# Reshaping a minibinder against cytokinin riboside 5'-monophosphate phosphoribohydrolase

The binder covered a mostly helical surface of a bacterial cytokinin riboside 5'-monophosphate phosphoribohydrolase, where aromatic side chains, leucines and methionines lay alongside charged and polar residues.

Target sequence: MKKITSIAVYCGSSLGHSDIYQQQAIAFAKEMVKREITLVYGGASVGIMGLIADTVLSLGGTVIGVIPALLEEREISHNNLTQLYKVDTMHQRKNKMIELADGFVALPGGYGTLEEYSEVFTWSQIGLHTKPCALLNINNFWQPLIDMTNKMADEGFLHEKYRHMAIVDDNPARIFEQFETYIAPAVKTYSK

Starting sequence of the 83-residue binder: GDDDDDMFKMVLMFVMMFILIEYVDDFTKEQLEKIMELKSKIMHDDDFDAFYELKDFLSENSEEAYDSFMKLFDEFMKLFSKN

All structures and binding effects were computed with a model, and none was measured.

At the start, binder helix 1 laid hydrophobic side chains against target residues including Y111, L114, F121 and M152. Helix 2 met the target's E115 and E119, while helix 4 rested on its M148, M152 and F157. Each design was made from, and compared with, the parent sequence, meaning the best one found so far. Throughout, residues numbered up to 83 are the binder's, and higher numbers are the target's.

## 1. F18Y

Assuming the binder acquired F18Y, the complex was predicted to be about as stable as before. In helix 1, F18 had packed against the target's T149, M152 and L158. Tyrosine, which adds a polar hydroxyl, only grazed F157 and L158, while binder E37 gained contact with target H91. The original packing therefore seemed dispensable, but the substitution was not kept.

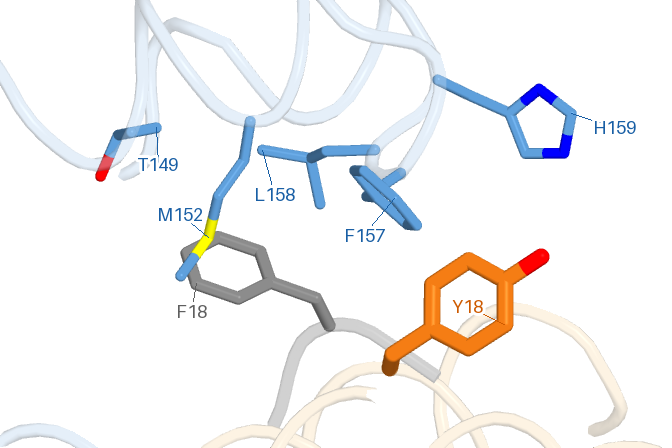
F18Y, with the old side chain in gray, the new one in orange, and target T149, M152, F157 and L158 in blue. Throughout, dashed lines are the polar contacts of just the one model drawn; only those that persist from model to model count as bonds in the text.

## 2. D6E and K71P

Swapping in D6E and K71P gave a weaker predicted binder. D6 in helix 1 had brushed target Y111, and K71 in helix 4 had leaned on F157, but this design could not be placed reliably on the target. Proline interrupts helical hydrogen bonding, making K71P the likelier cause, although neither substitution was tested alone. Both were discarded.

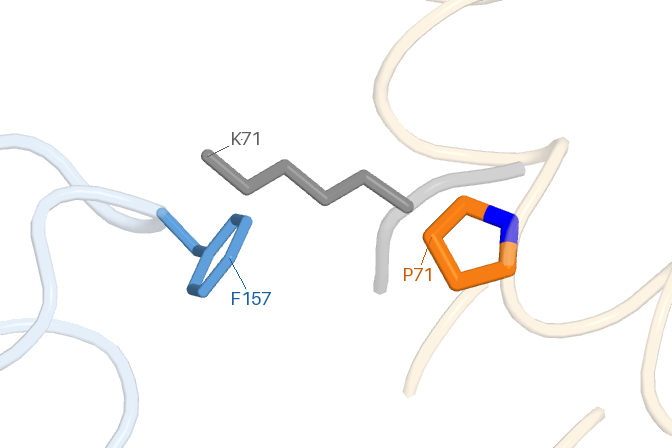
K71P near target F157, with the variant laid onto the earlier design's pose.

## 3. M17H and K71M

With M17H and K71M, the binder was expected to bind less tightly. M17 in helix 1 had nestled against target S118 and F121, and K71 against F157. The new binding geometry was too uncertain to interpret. A rigid, polar histidine may have suited the site less than flexible methionine, but K71M could also have contributed. The parent sequence stayed unchanged.

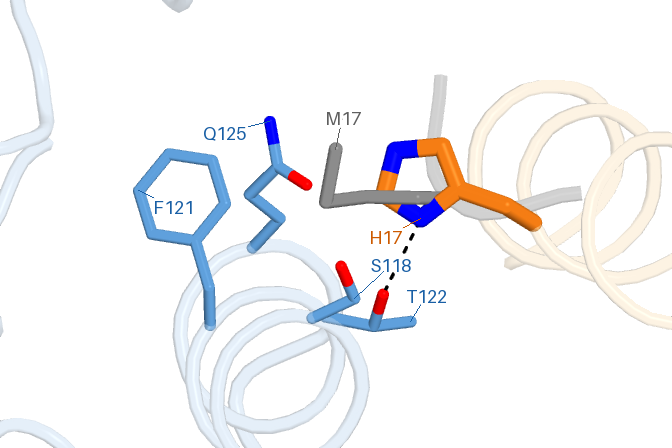
M17H beside target S118, F121, T122 and Q125.

## 4. F76A

Once the binder acquired F76A, the modelled complex remained about as stable. The helix 4 phenylalanine had covered target M148 and M152, whereas the much shorter alanine made no consistent contact. Losing a whole ring at no evident cost suggested that this contact carried little of the interface. The parent sequence retained F76.

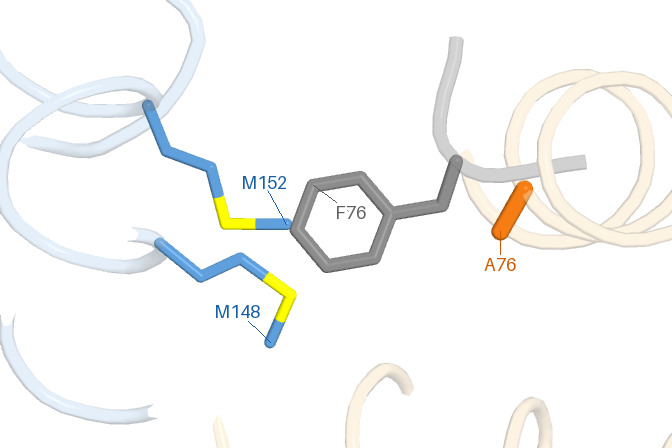
F76A beside target M148 and M152.

## 5. L72Y and F80M

Swapping in L72Y and F80M left predicted binding much like that of the parent sequence. L72 had rested on target M152 and F157, and F80 on M148. Their replacements only skimmed F157 and M148, respectively. This again suggested that close packing by helix 4 mattered little, and neither substitution was adopted.

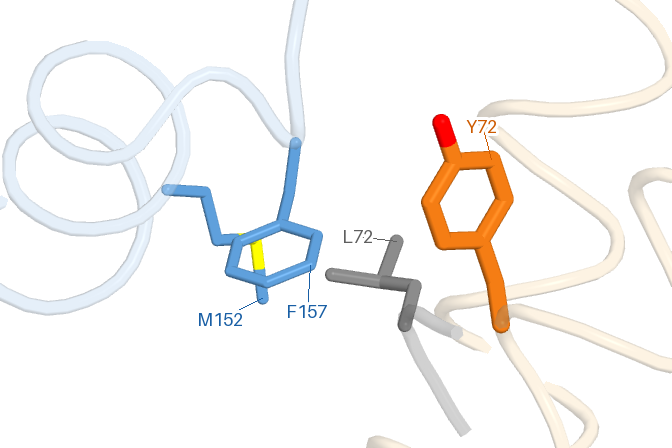
L72Y beside target M152 and F157.

## 6. M36F

With M36F, the binder was expected to bind far more tightly. Methionine at this helix 2 position had packed against target E119. Phenylalanine kept that contact and also reached W123, I126 and L128. Its broad, rigid ring probably filled a hydrophobic recess that methionine had left open. Meanwhile, binder K9 replaced M10 against target Y111. This design became the parent sequence.

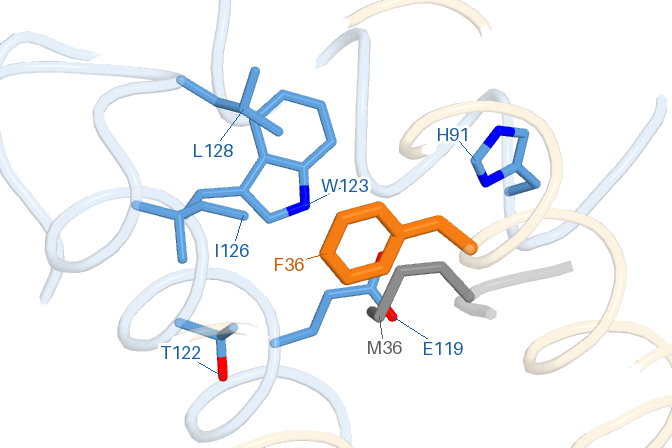
M36F among target E119, W123, I126 and L128.

## 7. D6L and F18I

Assuming the binder gained D6L and F18I, the complex was predicted to be more stable. In the parent sequence, D6 had no lasting contact, whereas L6 settled against target Y111, and binder M10 returned to that ring. Further along helix 1, I18 kept the contact F18 had made with L158 but lost M152.

Offering an aromatic ring a nonpolar neighbor in place of a charge is a plausible source of the gain, though the two substitutions were not separated. Both were carried forward alongside M36F.

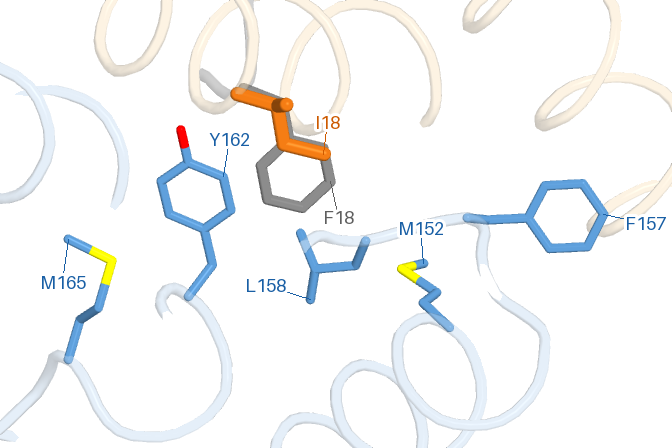
F18I near target M152, F157, L158 and Y162.

## 8. F36Y

Swapping in F36Y weakened predicted binding. Tyrosine still met target E119, W123 and I126, but lost L128. The two side chains differ only by a hydroxyl, which may have been hard to accommodate in this largely nonpolar site. F36 stayed.

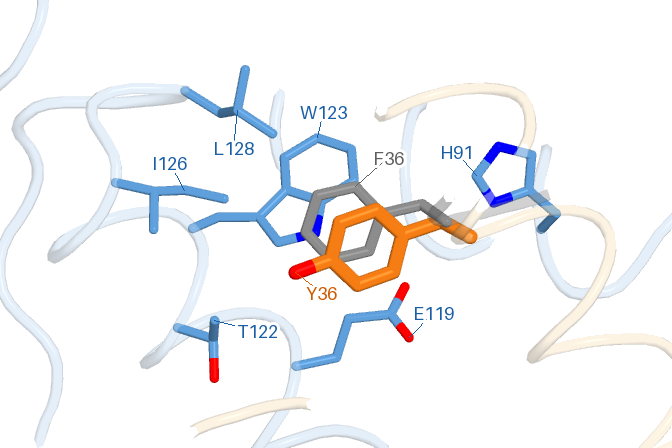
F36Y among target E119, W123, I126 and L128.

## 9. F27L

With F27L, the binder was expected to hold the target less tightly. F27, in the loop after helix 1, had formed a backbone hydrogen bond to target K188. Leucine lost that bond and made only glancing contact with Y190. Because leucine has the same backbone groups, the ring may have acted indirectly by positioning the loop. F27 was retained.

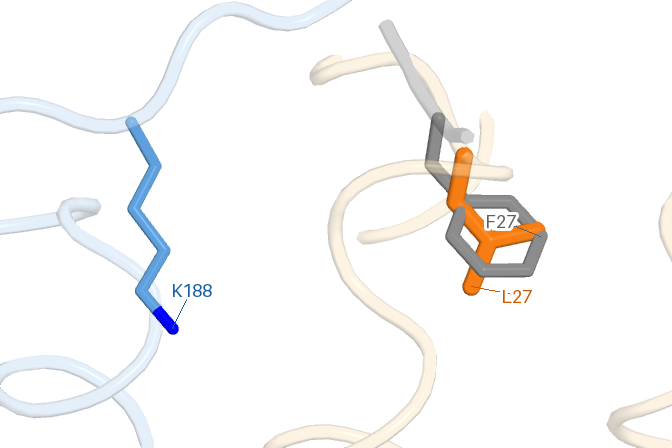
F27L near target K188.

## 10. M43F

When the binder acquired M43F, the computed stability of the complex hardly changed. M43 in helix 2 had lightly touched target Y111 and E115, and phenylalanine packed more fully against E115. Binder F36 also gained T122, but hydrogen bonds from V24 to target K188 and from H44 to target K94 disappeared. Gains and losses may have cancelled, and M43F was set aside.

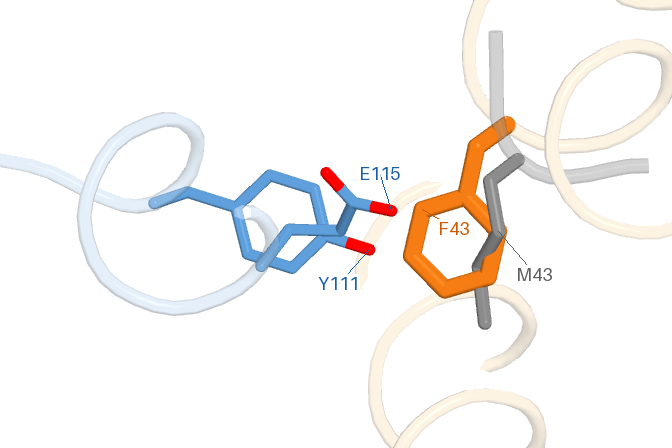
M43F beside target Y111 and E115.

## 11. F36R and N83E

Swapping in F36R and N83E produced a far weaker predicted binder. Arginine contacted target H91, E119 and W123, forming a salt bridge with E119 and a hydrogen bond to N95. However, it gave up I126 and L128. Binder V24 and F27 also lost their backbone bonds to K188, and K29 left Y190.

Position 83, at the binder's end, had no stable contact before or after, so F36R was the likelier cause. The new polar interactions apparently could not repay what was lost, and both substitutions were dropped.

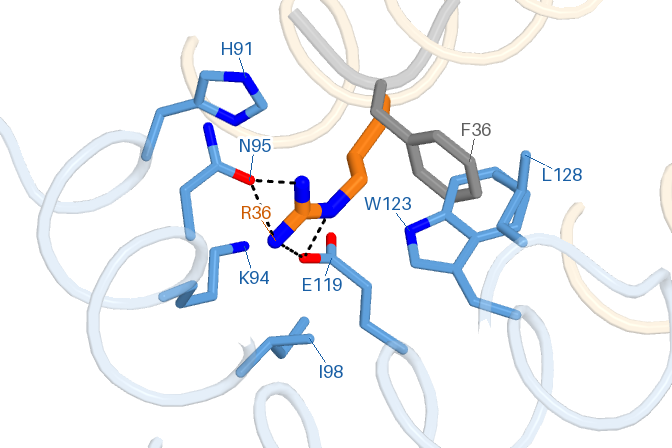
F36R among target H91, N95, E119, W123 and L128.

## 12. F36L

With F36L, the binder was expected to bind less tightly. Of the ring's target partners, leucine kept only W123. Binder V24 also lost its backbone bond to K188. Binder M43 gained Y111, and K39 no longer sat near the like charge of target K94, but these changes did not compensate. Hydrophobicity alone seemed insufficient without the ring's size and shape, and F36 remained.

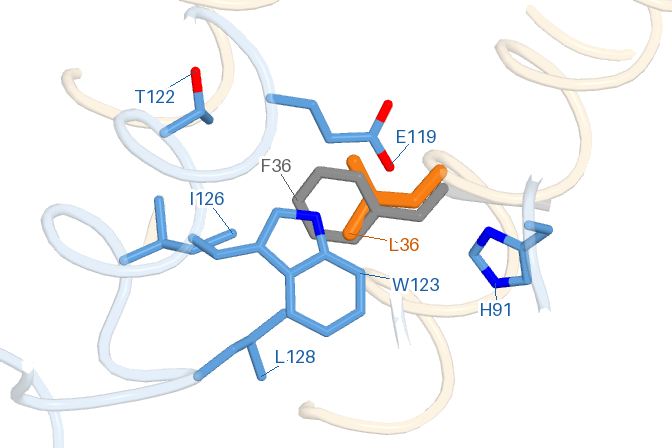
F36L among target E119, W123, I126 and L128.

## 13. E37K

Assuming the binder took on E37K, the complex was predicted to be roughly as stable as before. Both glutamate and lysine at this helix 2 position lay against target H91. Tolerance of a charge reversal suggested that the contact depended little on electrostatics. The parent sequence kept E37.

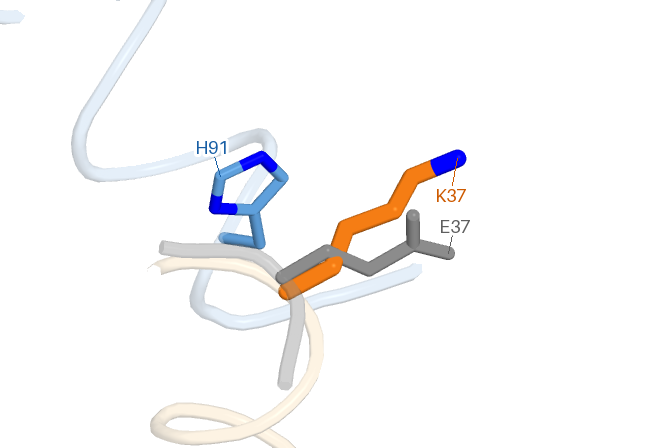
E37K beside target H91.

## 14. V24I and E37R

Swapping in V24I and E37R gave modelled binding similar to that of the parent sequence. In helix 1, isoleucine preserved valine's packing against target I126 and K188, along with the backbone bond to K188. R37 lay against H91, as glutamate had. Neither larger side chain found a new partner, and neither was kept.

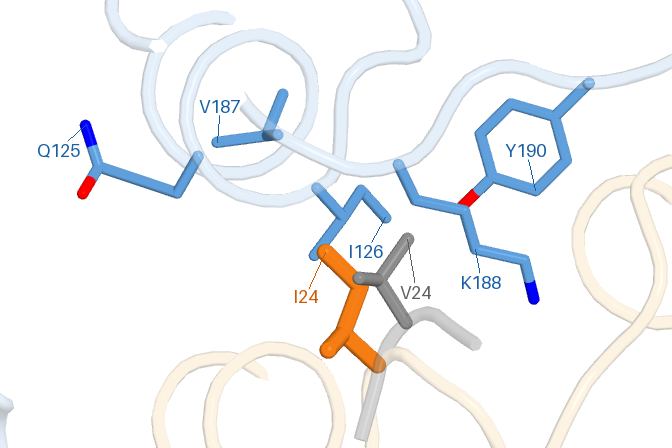
V24I near target Q125, I126, K188 and Y190.

## 15. F27L and F36V

With F27L and F36V, the binder was expected to bind far less tightly. L27 made no persistent contact, and the backbone bonds from binder positions 24 and 27 to target K188 were both lost. V36 reached only W123, giving up E119, I126 and L128, although binder L20 picked up I126. The decline exceeded that with F27L alone, suggesting that the small valine added a penalty of its own. The pair was rejected.

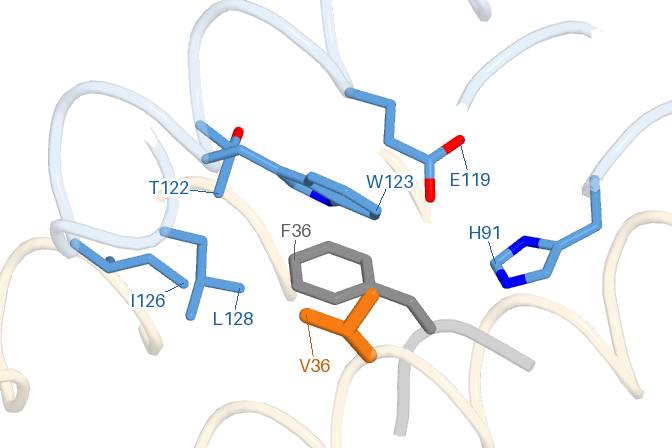
F36V among target E119, W123, I126 and L128.

## 16. F36T and F76V

Once the binder acquired F36T and F76V, the modelled complex was less stable. Small, polar threonine retained only target W123, while V76 lost the contacts F76 had made with M152 and F157. Among other shifts, binder I18 gained M152 and L20 gained I126, but K39 lost its salt bridge to target E115. Since F76A had been tolerated earlier, F36T was the more probable cause. Neither was carried forward.

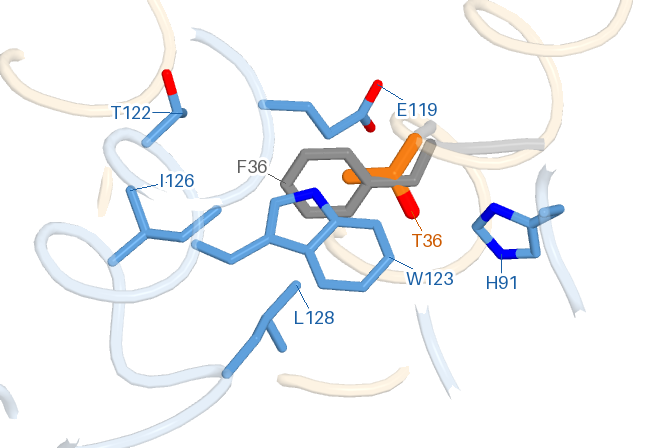
F36T among target E119, W123, I126 and L128.

## 17. E33H and L79M

Swapping in E33H and L79M gave a stronger predicted binder. E33 in helix 2 had only brushed target H91, whereas histidine packed against W123. In helix 4, M79 made light contact with M148, where L79 had made no consistent contact. Binder F36 added T122, although V24 lost its backbone bond to K188.

A second ring against the target's tryptophan may have extended the packing around F36, but the methionine's share could not be separated. Both substitutions entered the parent sequence.

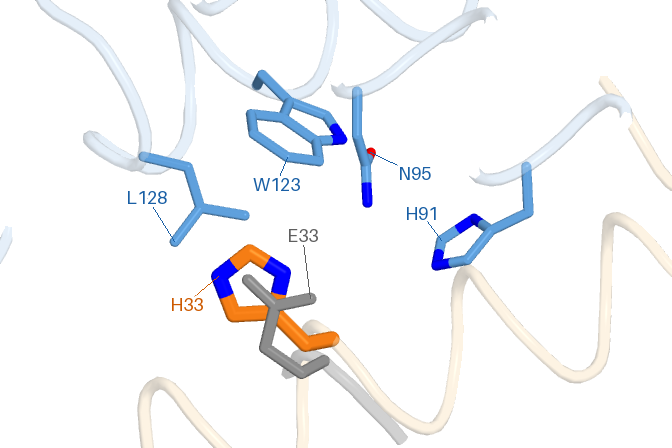
E33H near target H91, N95, W123 and L128.

## 18. I21M and S40H

With I21M and S40H, the binder was expected to bind less tightly. In helix 1, M21 kept isoleucine's contacts with target Q125 and Y162 and added a backbone hydrogen bond to Y162. In helix 2, S40 had touched H91 and bonded to its backbone. Histidine hydrogen-bonded to H91 and E119 and packed against both, as well as K94. Binder M43 gained E115, while F36 lost T122.

These contacts did not readily explain the decline, though the bulkier histidine may have crowded the site beside F36. Neither substitution was kept.

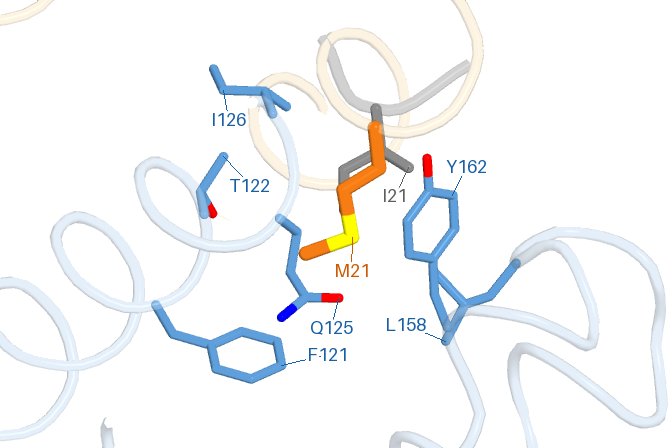
I21M near target F121, Q125, I126 and Y162.

## The resulting binder

The best sequence was design 17, which carried D6L, F18I, E33H, M36F and L79M. It was predicted to bind far better than the starting sequence, with a confidently modelled interface.

Final sequence: GDDDDLMFKMVLMFVMMIILIEYVDDFTKEQLHKIFELKSKIMHDDDFDAFYELKDFLSENSEEAYDSFMKLFDEFMKMFSKN

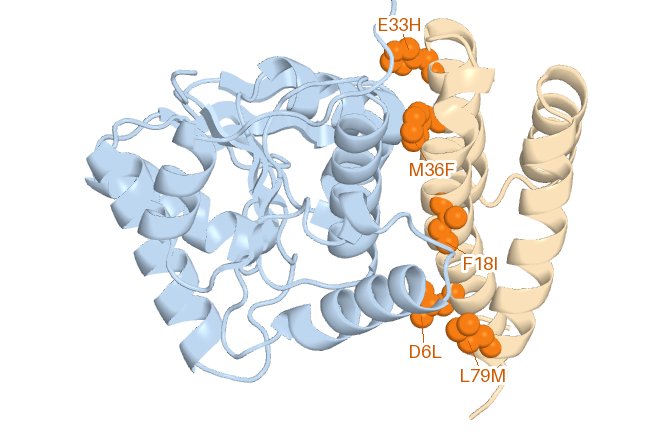
The whole final complex, with the target in pale blue, the binder in pale orange, and side chains that differ from the start as orange spheres.

## What this target wanted from a binder

Above all, the predictions favored phenylalanine at binder position 36, against target E119, T122, W123, I126 and L128. Methionine, tyrosine and leucine each did worse there, as did paired designs containing arginine, valine or threonine. Phenylalanine was also preferred over leucine at loop position 27.

Around that anchor, the favored design presented a hydrophobic helix 1 face, with L6 and M10 on target Y111, followed by M13, F14, M17, I18, L20, I21 and V24. Helix 2 placed H33 against target W123, while K39, S40 and H44 supplied polar contacts. The support for L6 with I18, and for H33 with M79, applied only to those pairs. Positions 37, 43, 72, 76 and 80 tolerated the tested changes in neutral designs but offered no gain.

The predictions argued against shrinking F36 or making it polar. More tentatively, since these came in pairs, they disfavored proline within helix 4 and histidine at positions 17 and 40. Overall, they favored well-fitted nonpolar packing over additional hydrogen bonds or salt bridges made at its expense.